# A two-helix minibinder against a DUF393 protein

A tryptophan on one of the target's helices offers a binder a broad aromatic face and a ring NH that can donate a hydrogen bond. The target is a DUF393 domain-containing protein from Thermoleophilia, possibly just one domain of it, and our binder has 74 residues. Every structure we discuss, and every verdict on binding, comes from computation rather than measurement.

The target sequence: MAPAPLTVLYDADCGFCRFCVARLLDWDVRARLRPVAIQSAEGQALLAGIPVGERLRSAHVVDAAGRIHSGGTAVSVIADELPAGAPVAWLAGRLPAPTELAYRWVADHRTGLSRLVPGALKRGAQARIDRRAAVR

The starting binder: SIKADLADLKANLAKNQAIVAALGAKIKKGKASDLDKKLFKLYKISVKDFKLLVKIYKKLVPIEAKYNKHHHHN

Folding the sequences together gives this model.
Amino acid sequence: MAPAPLTVLYDADCGFCRFCVARLLDWDVRARLRPVAIQSAEGQALLAGIPVGERLRSAHVVDAAGRIHSGGTAVSVIADELPAGAPVAWLAGRLPAPTELAYRWVADHRTGLSRLVPGALKRGAQARIDRRAAVR
Amino acid sequence: SIKADLADLKANLAKNQAIVAALGAKIKKGKASDLDKKLFKLYKISVKDFKLLVKIYKKLVPIEAKYNKHHHHN
Repeated sequence: MAPAPLTVLYDADCGFCRFCVARLLDWDVRARLRPVAIQSAEGQALLAGIPVGERLRSAHVVDAAGRIHSGGTAVSVIADELPAGAPVAWLAGRLPAPTELAYRWVADHRTGLSRLVPGALKRGAQARIDRRAAVR
Repeated sequence: SIKADLADLKANLAKNQAIVAALGAKIKKGKASDLDKKLFKLYKISVKDFKLLVKIYKKLVPIEAKYNKHHHHN
């Protein structure tokens, strides 16, 4: 009996964000993560409880219990689900304020960081995400 | 506390070392799937990470003890 997938909500209009999700999906060899674009109808429905202006400010994760985790908190939840992610999850859990600060810095600079990611990797990232969603 | 965190880190290290040992045994016997081989590589990294955290926290224990000693006068 496989556990319910962890739903990862990401900004589909952000090349850096797509790149990051693709790397998470490569790490996710057990296929526990289900990527959903925030902009999609499903993404908007899942995030109905979050103010519209906040939905694109960070990634969000919906766990098996239906709880939403955002920003730095999502880092710990995702890492705990990934194989060998326990050290990351442990550290993020013990240092929530530094984790949130680091996450917020990355999120605030994501447009600039995207310019450092080659376009081929961003195009490849979308294909990776599509393959996971298609296999479902 | 640092002491409690160190104990938790040591438990996590032992758990991850056991996972690596089990996967390594499967590989040695020729019974490991492609997935098992990928997990073996990933959990070896996790063991390295927990070893580093244990090392760091071992250094922090006497620092916390010294800090607590100074604050007993307050």

The tryptophan is the target's Trp90, flanked in its helix by Ala86, Pro87, Leu91 and Arg94. Target loops contribute Val29, Arg30, Pro83 and Ala84, with Trp27 nearby. The binder's first helix meets Trp90 and Arg94, while its second runs from Val29 across both prolines to Trp90. We compare each mutant with the working design, the best one up to that point.

## 1. Asp49Gly

With Asp49Gly, predicted affinity is higher. The binder's aspartate, in the second helix, lay against target Pro87, which glycine hardly reaches. Meanwhile, binder Phe50 gains contact with target Trp90, and binder Leu53 with target Pro87 and Leu91. Removing a carboxylate from a nonpolar surface may let these hydrophobic neighbors settle closer. This becomes the working design.

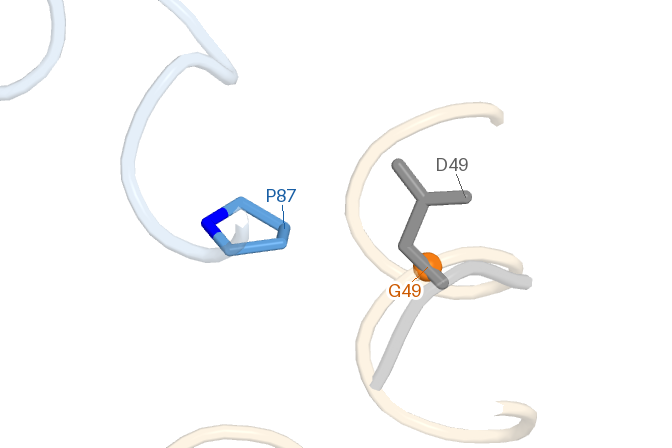
Asp49Gly beside target Pro87, with the old side chain gray, the new one orange and target residues blue, as in all the close-ups. The close-ups each come from a single predicted structure, whose polar contacts are dashed; a bond that most other predictions lack is treated as absent in the text.

## 2. Leu9Gln/Leu42Glu

Leu9Gln/Leu42Glu is predicted to bind far worse. Binder Leu9 rested against target Trp90, and Leu42 against target Val29 and Pro83. The mutant cannot be placed reliably on the target, so we cannot describe its contacts. Polar groups on two nonpolar patches are a plausible cause, but we cannot divide the blame. We keep the working design.

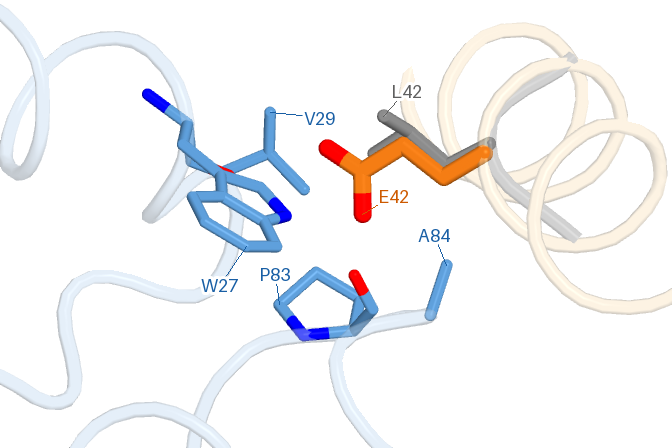
Leu42Glu laid onto the earlier design's pose, with target Trp27, Val29, Pro83 and Ala84.

## 3. Leu42Pro/Tyr57Arg

Leu42Pro/Tyr57Arg underperforms in silico by a wide margin. At binder position 42, proline retains target Pro83 but gives up Val29, and it may also distort the second helix. Farther along, Tyr57 lay against target Trp90, which arginine only grazes. Either change could be costly, and neither is kept.

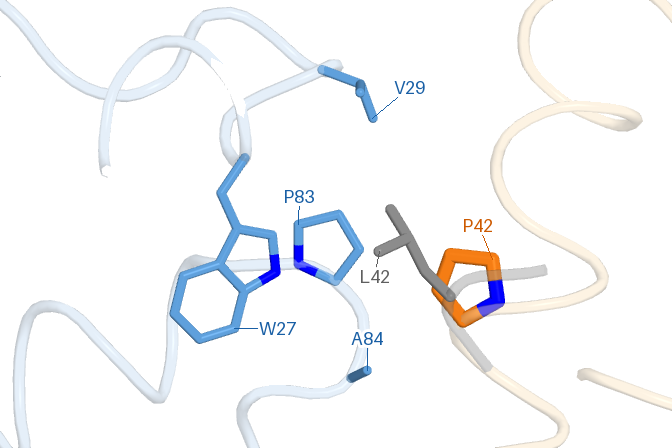
Leu42Pro with target Trp27, Val29, Pro83 and Ala84.

## 4. Glu64Val

Glu64Val is expected to be a stronger binder. Neither side chain makes lasting contact with the target from this spot late in the second helix. Binder Leu42 and Ile45 do gain contact with target Ala84, so the helix may sit a little differently, but the contacts do not tell us why. We carry Val64 forward.

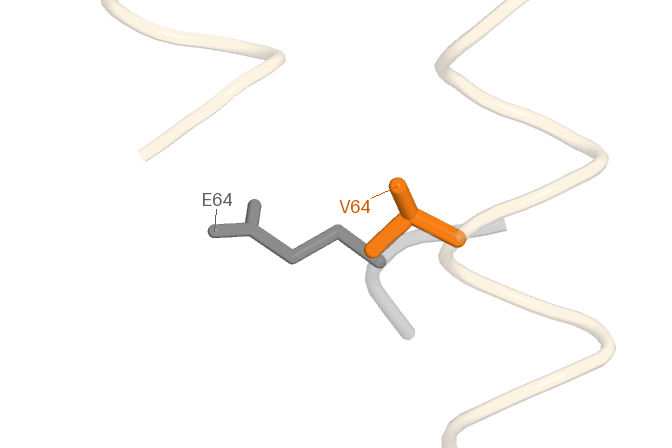
Glu64Val, with no target residue close enough to be drawn.

## 5. Ile45Ser/Leu53Glu

Predicted affinity is much lower for Ile45Ser/Leu53Glu. Binder Ile45 covered target Ala84, and Leu53 covered target Pro87 and Leu91. No dependable bound arrangement emerges for the mutant. Serine offers less nonpolar surface, and glutamate would bring a charge to a hydrophobic patch, so both are suspects. The working design stands.

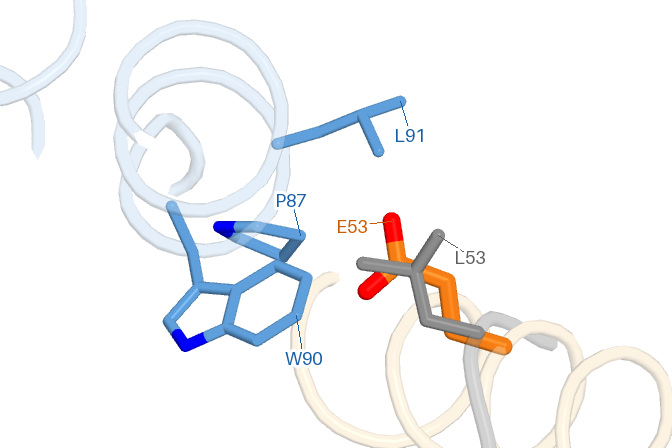
Leu53Glu laid onto the earlier design's pose, with target Pro87, Trp90 and Leu91.

## 6. Asp8Phe/Phe50Tyr

Asp8Phe/Phe50Tyr is predicted to weaken binding greatly. Binder Asp8 formed a hydrogen bond with target Trp90 and a salt bridge with Arg94, whereas phenylalanine merely leans on Trp90. Binder Tyr50 keeps target Ala86 and Pro87 but loses Trp90.

Elsewhere, target Ala84 trades binder Leu42 and Ile45 for Tyr43, and binder Ser46 leaves target Pro87. The lost polar bonds may matter, although this pair cannot isolate their effect. We discard both substitutions.

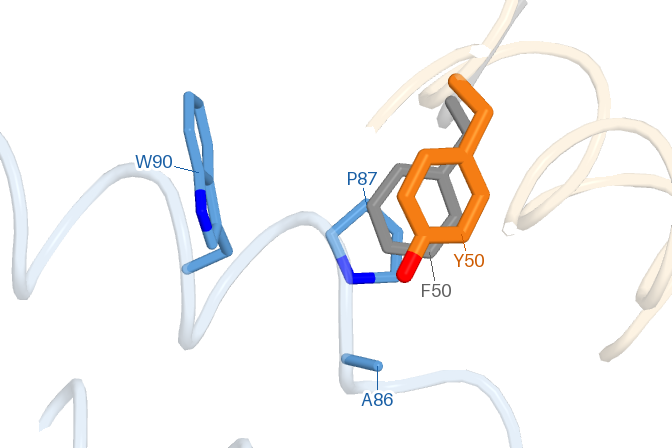
Phe50Tyr with target Ala86, Pro87 and Trp90.

## 7. Asp5Ile/Leu42Met

Asp5Ile/Leu42Met is expected to be a much weaker binder. At binder position 5, isoleucine touches target Trp90 and Arg94 but cannot replace the aspartate's salt bridge to that arginine. Binder Met42 keeps target Trp27, Val29 and Pro83 while losing Ala84.

Binder Leu53 shifts from target Leu91 to Trp90, and binder Leu39 and Ile45 lose target Val29 and Ala84, respectively. The missing charge pair and the looser loop contacts could each contribute. We leave this mutant behind.

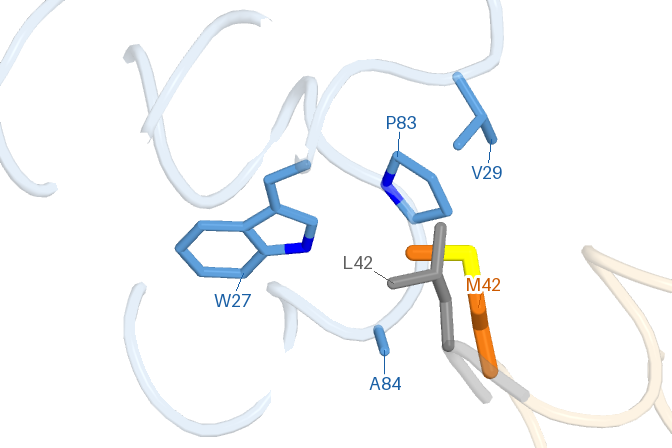
Leu42Met with target Trp27, Val29, Pro83 and Ala84.

## 8. Leu39Met

Leu39Met is predicted to bind far worse. The binder's leucine sat among target Val29, Arg30 and Pro83. Methionine loses Val29, and binder Leu42 and Ile45 come away from target Ala84. Since both side chains are hydrophobic and similar in size, the likely issue is shape, with branched leucine fitting better between the loops. Leu39 stays.

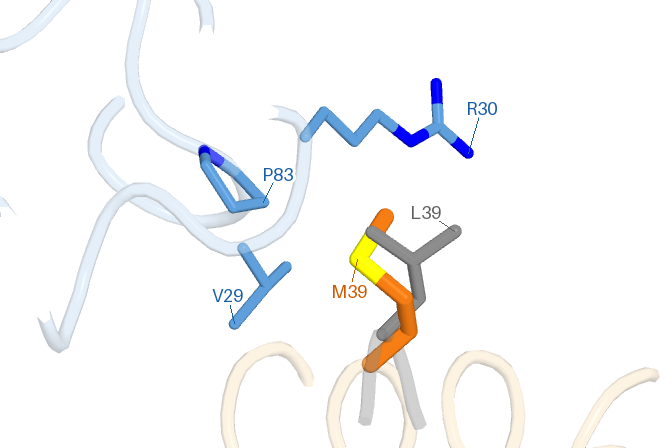
Leu39Met with target Val29, Arg30 and Pro83.

## 9. Leu9Phe/Leu39Ala

For Leu9Phe/Leu39Ala, predicted affinity is sharply lower. One substitution enlarges the binder's side chain next to target Trp90, and the other shortens the one touching target Val29, Arg30 and Pro83. The modelled placement is too uncertain to read new contacts from. Crowding at one end and a gap at the other are both possible, and we keep both leucines.

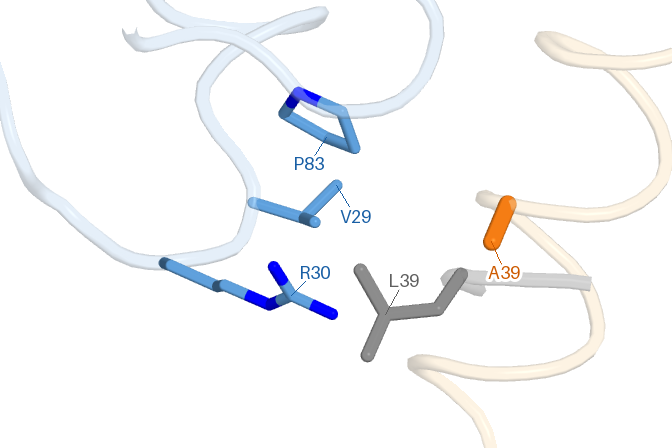
Leu39Ala with target Val29, Arg30 and Pro83.

## 10. Ile19Lys/Leu42Gln

Ile19Lys/Leu42Gln outperforms the working design in silico. Binder position 19, in the first helix, has no persistent target contact before or after. At position 42, leucine touched target Trp27, Val29, Pro83 and Ala84. Glutamine stays against Val29, Pro83 and Ala84 and hydrogen-bonds to the backbone of Trp27. Binder Ser46 also gains hydrogen bonds to the backbone of target Pro83 and Ala84.

A neutral amide on a slim chain seems suited to a place where nonpolar surface borders exposed backbone. Still, Lys19 may share the credit. Both substitutions enter the working design.

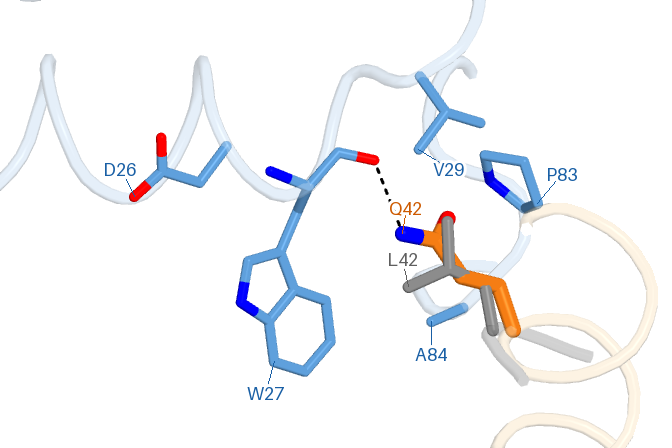
Leu42Gln with target Asp26, Trp27, Val29, Pro83 and Ala84.

## 11. Leu9Phe/Asn12Gln

Leu9Phe/Asn12Gln is predicted to weaken binding. Binder Phe9 reaches target Arg94 as well as Trp90, and Gln12 rests against Trp90, which asparagine only brushed. However, binder Asp5 and Tyr57 lose contact with Trp90, and Asp8 touches it without its former hydrogen bond. Asp5 does add close contact with Arg94. The larger side chains may displace the tryptophan's existing partners, and we adopt neither.

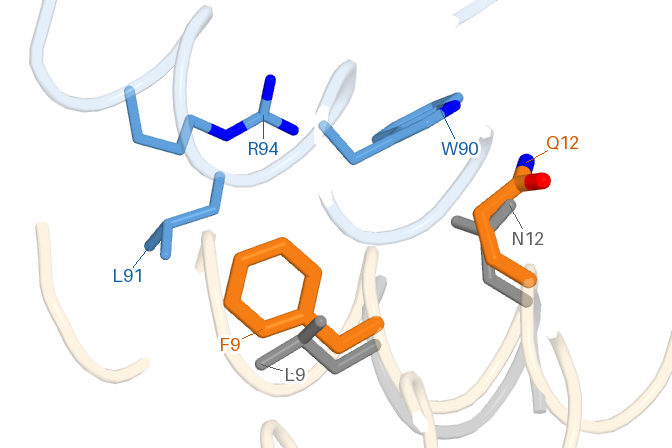
Leu9Phe/Asn12Gln with target Trp90, Leu91 and Arg94.

## 12. Phe50Ile

Phe50Ile leaves predicted affinity about the same. The binder's isoleucine still covers target Ala86 and Pro87, though no longer Trp90. Binder Ser46 leaves target Pro87, moves against Ala84 and gains hydrogen bonds to the backbone of Gly85 and Ala86, which may compensate. An aromatic ring therefore seems optional at position 50. With no clear gain, we retain Phe50.

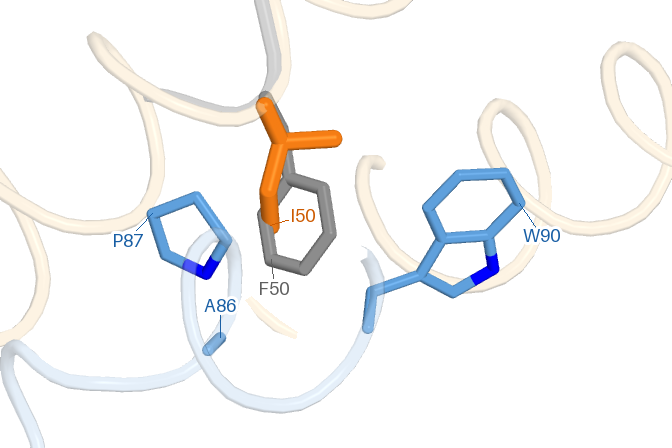
Phe50Ile with target Ala86, Pro87 and Trp90.

## 13. Leu9Glu/Leu35Val

Leu9Glu/Leu35Val underperforms badly in silico. Binder Leu9 touched target Trp90, and Leu35 touched target Val29 at the other end of the site. The mutant finds no convincing position on the target. A carboxylate is probably a poor partner for the face of the tryptophan, though the shorter Val35 could also contribute. The working design is unchanged.

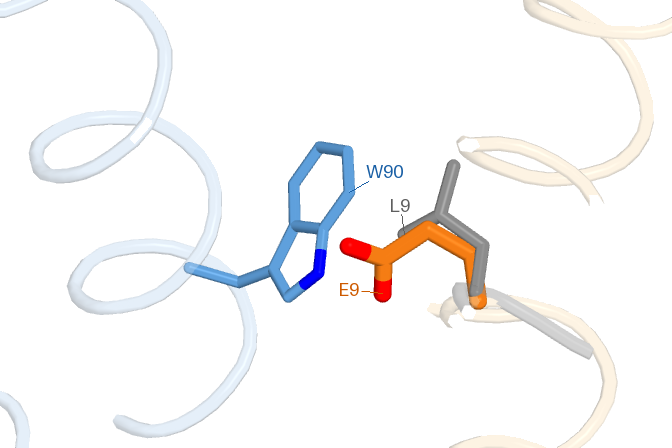
Leu9Glu laid onto the earlier design's pose, with target Trp90.

## 14. Asp8Glu/Leu39Gly

Asp8Glu/Leu39Gly is expected to be a weaker binder. Binder Glu8 preserves the hydrogen bond to target Trp90 and the salt bridge to Arg94. Gly39, in contrast, gives up the leucine's hold on target Val29, Arg30 and Pro83. That makes glycine the likelier cause, although the contacts do not explain why the penalty is milder than for methionine. Neither substitution goes forward.

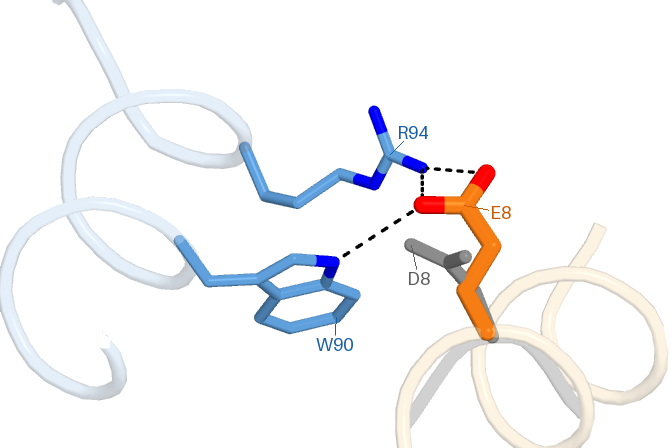
Asp8Glu with target Trp90 and Arg94.

## 15. Gln42Tyr

Gln42Tyr is predicted to bind much worse. The binder's tyrosine touches target Trp27, Val29, Pro83 and Ala84, but the hydrogen bond to the Trp27 backbone is gone. Binder Leu39 loses target Val29, Tyr43 loses target Pro83, and Ser46 loses its hydrogen bond to the Pro83 backbone. The bulky ring probably holds its neighbors away from the loops. We keep Gln42.

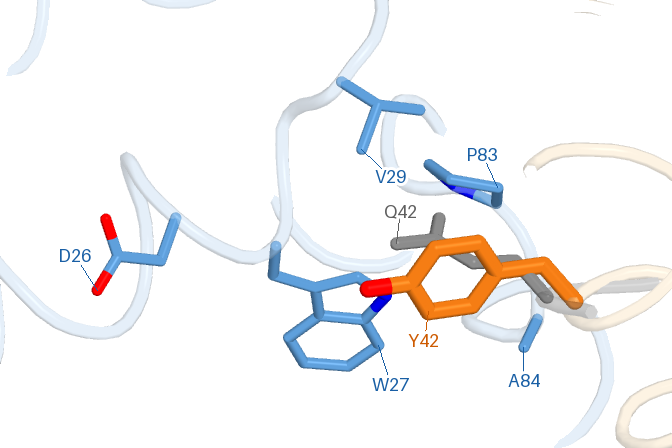
Gln42Tyr with target Asp26, Trp27, Val29, Pro83 and Ala84.

## 16. Lys48Ala

Lys48Ala is predicted to bind about as well as the working design. Neither residue engages the target consistently from this position in the binder's second helix, so the lysine's charge and length appear to matter little. We stay with Lys48.

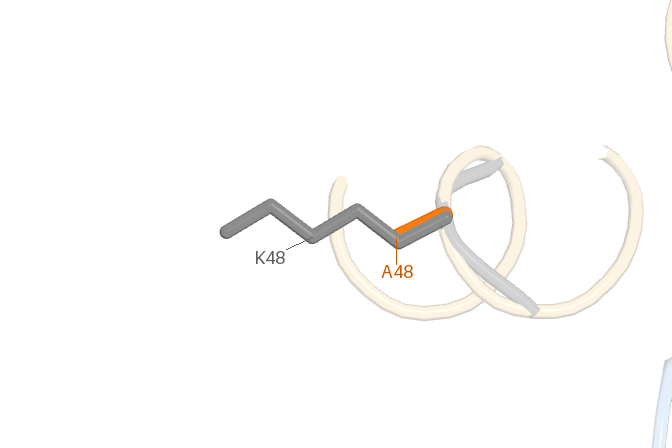
Lys48Ala, with no target residue near enough to show.

## 17. Leu9Val

With Leu9Val, predicted affinity is essentially unchanged. The binder's valine still meets target Trp90, and binder Leu53 now touches that ring too, while Asp8 loses its salt bridge to target Arg94. A smaller aliphatic side chain apparently suffices here, and that particular salt bridge seems dispensable in this setting. Leu9 remains.

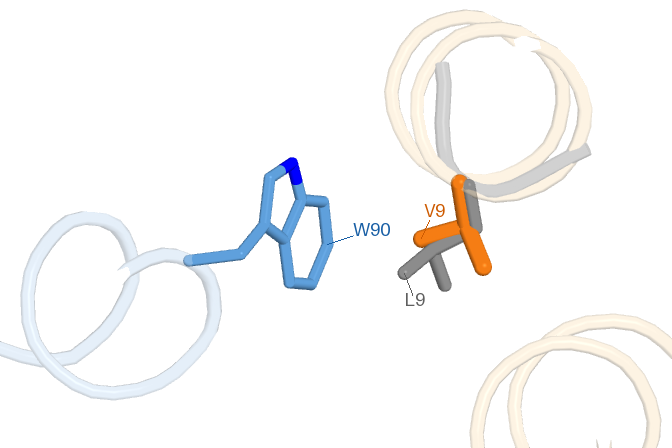
Leu9Val with target Trp90.

## 18. Leu39Trp

Leu39Trp is predicted to weaken binding severely. The binder's new tryptophan keeps target Val29 and Arg30 but loses Pro83. Binder Gln42 loses its hydrogen bond to the backbone of target Trp27, and Ser46 loses its bonds to the backbone of target Pro83 and Ala84. We infer that the large ring keeps the helix from seating against the loops. Leu39 is retained.

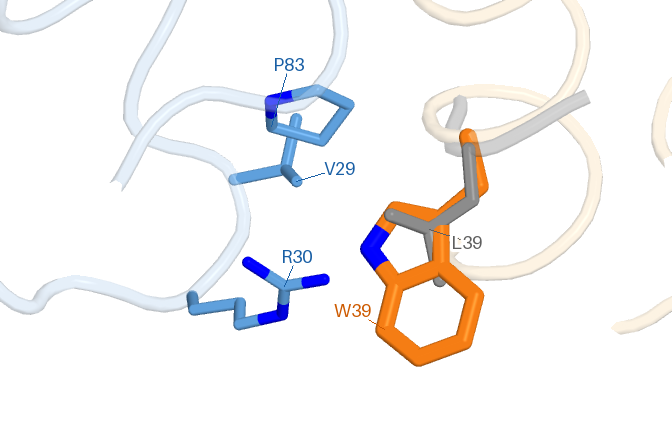
Leu39Trp with target Val29, Arg30 and Pro83.

## The final design and what the target wants

The best design overall is mutant 10, which carries Ile19Lys/Leu42Gln/Asp49Gly/Glu64Val. Its predicted affinity is far higher than that of the starting binder, and its interface is modelled with confidence.

The final sequence: SIKADLADLKANLAKNQAKVAALGAKIKKGKASDLDKKLFKQYKISVKGFKLLVKIYKKLVPIVAKYNKHHHHN

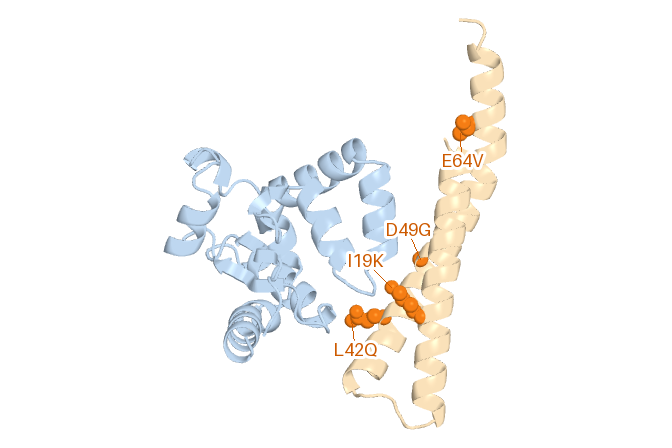
The whole final complex, with the target pale blue, the binder pale orange and the side chains that differ from the start as orange spheres.

Around target Trp90 and Arg94, the predictions favor acidic residues at binder positions 5 and 8, a modest aliphatic side chain such as leucine or valine at 9, and Tyr57 against the ring. Mutants with polar or bulky replacements at 9 are predicted to bind worse, though each carries a second substitution.

Over target Ala86, Pro87 and Leu91, they favor a nonpolar surface, with phenylalanine or isoleucine at binder position 50 and leucine at 53. Glycine is preferred to aspartate at 49.

At the target's loops, fit appears to matter most. The predictions favor leucine at binder position 39, where even methionine fares poorly, and glutamine at 42, with the caveat that it arrives together with Lys19. Gln42 and Ser46 bond to the target's backbone and binder Tyr43 to target Arg30, while binder Leu35, Lys38 and Ile45 cover target Val29 and Ala84. The clearest things to avoid are large rings at 39 or 42 and, less certainly, acidic side chains against the target's nonpolar patches.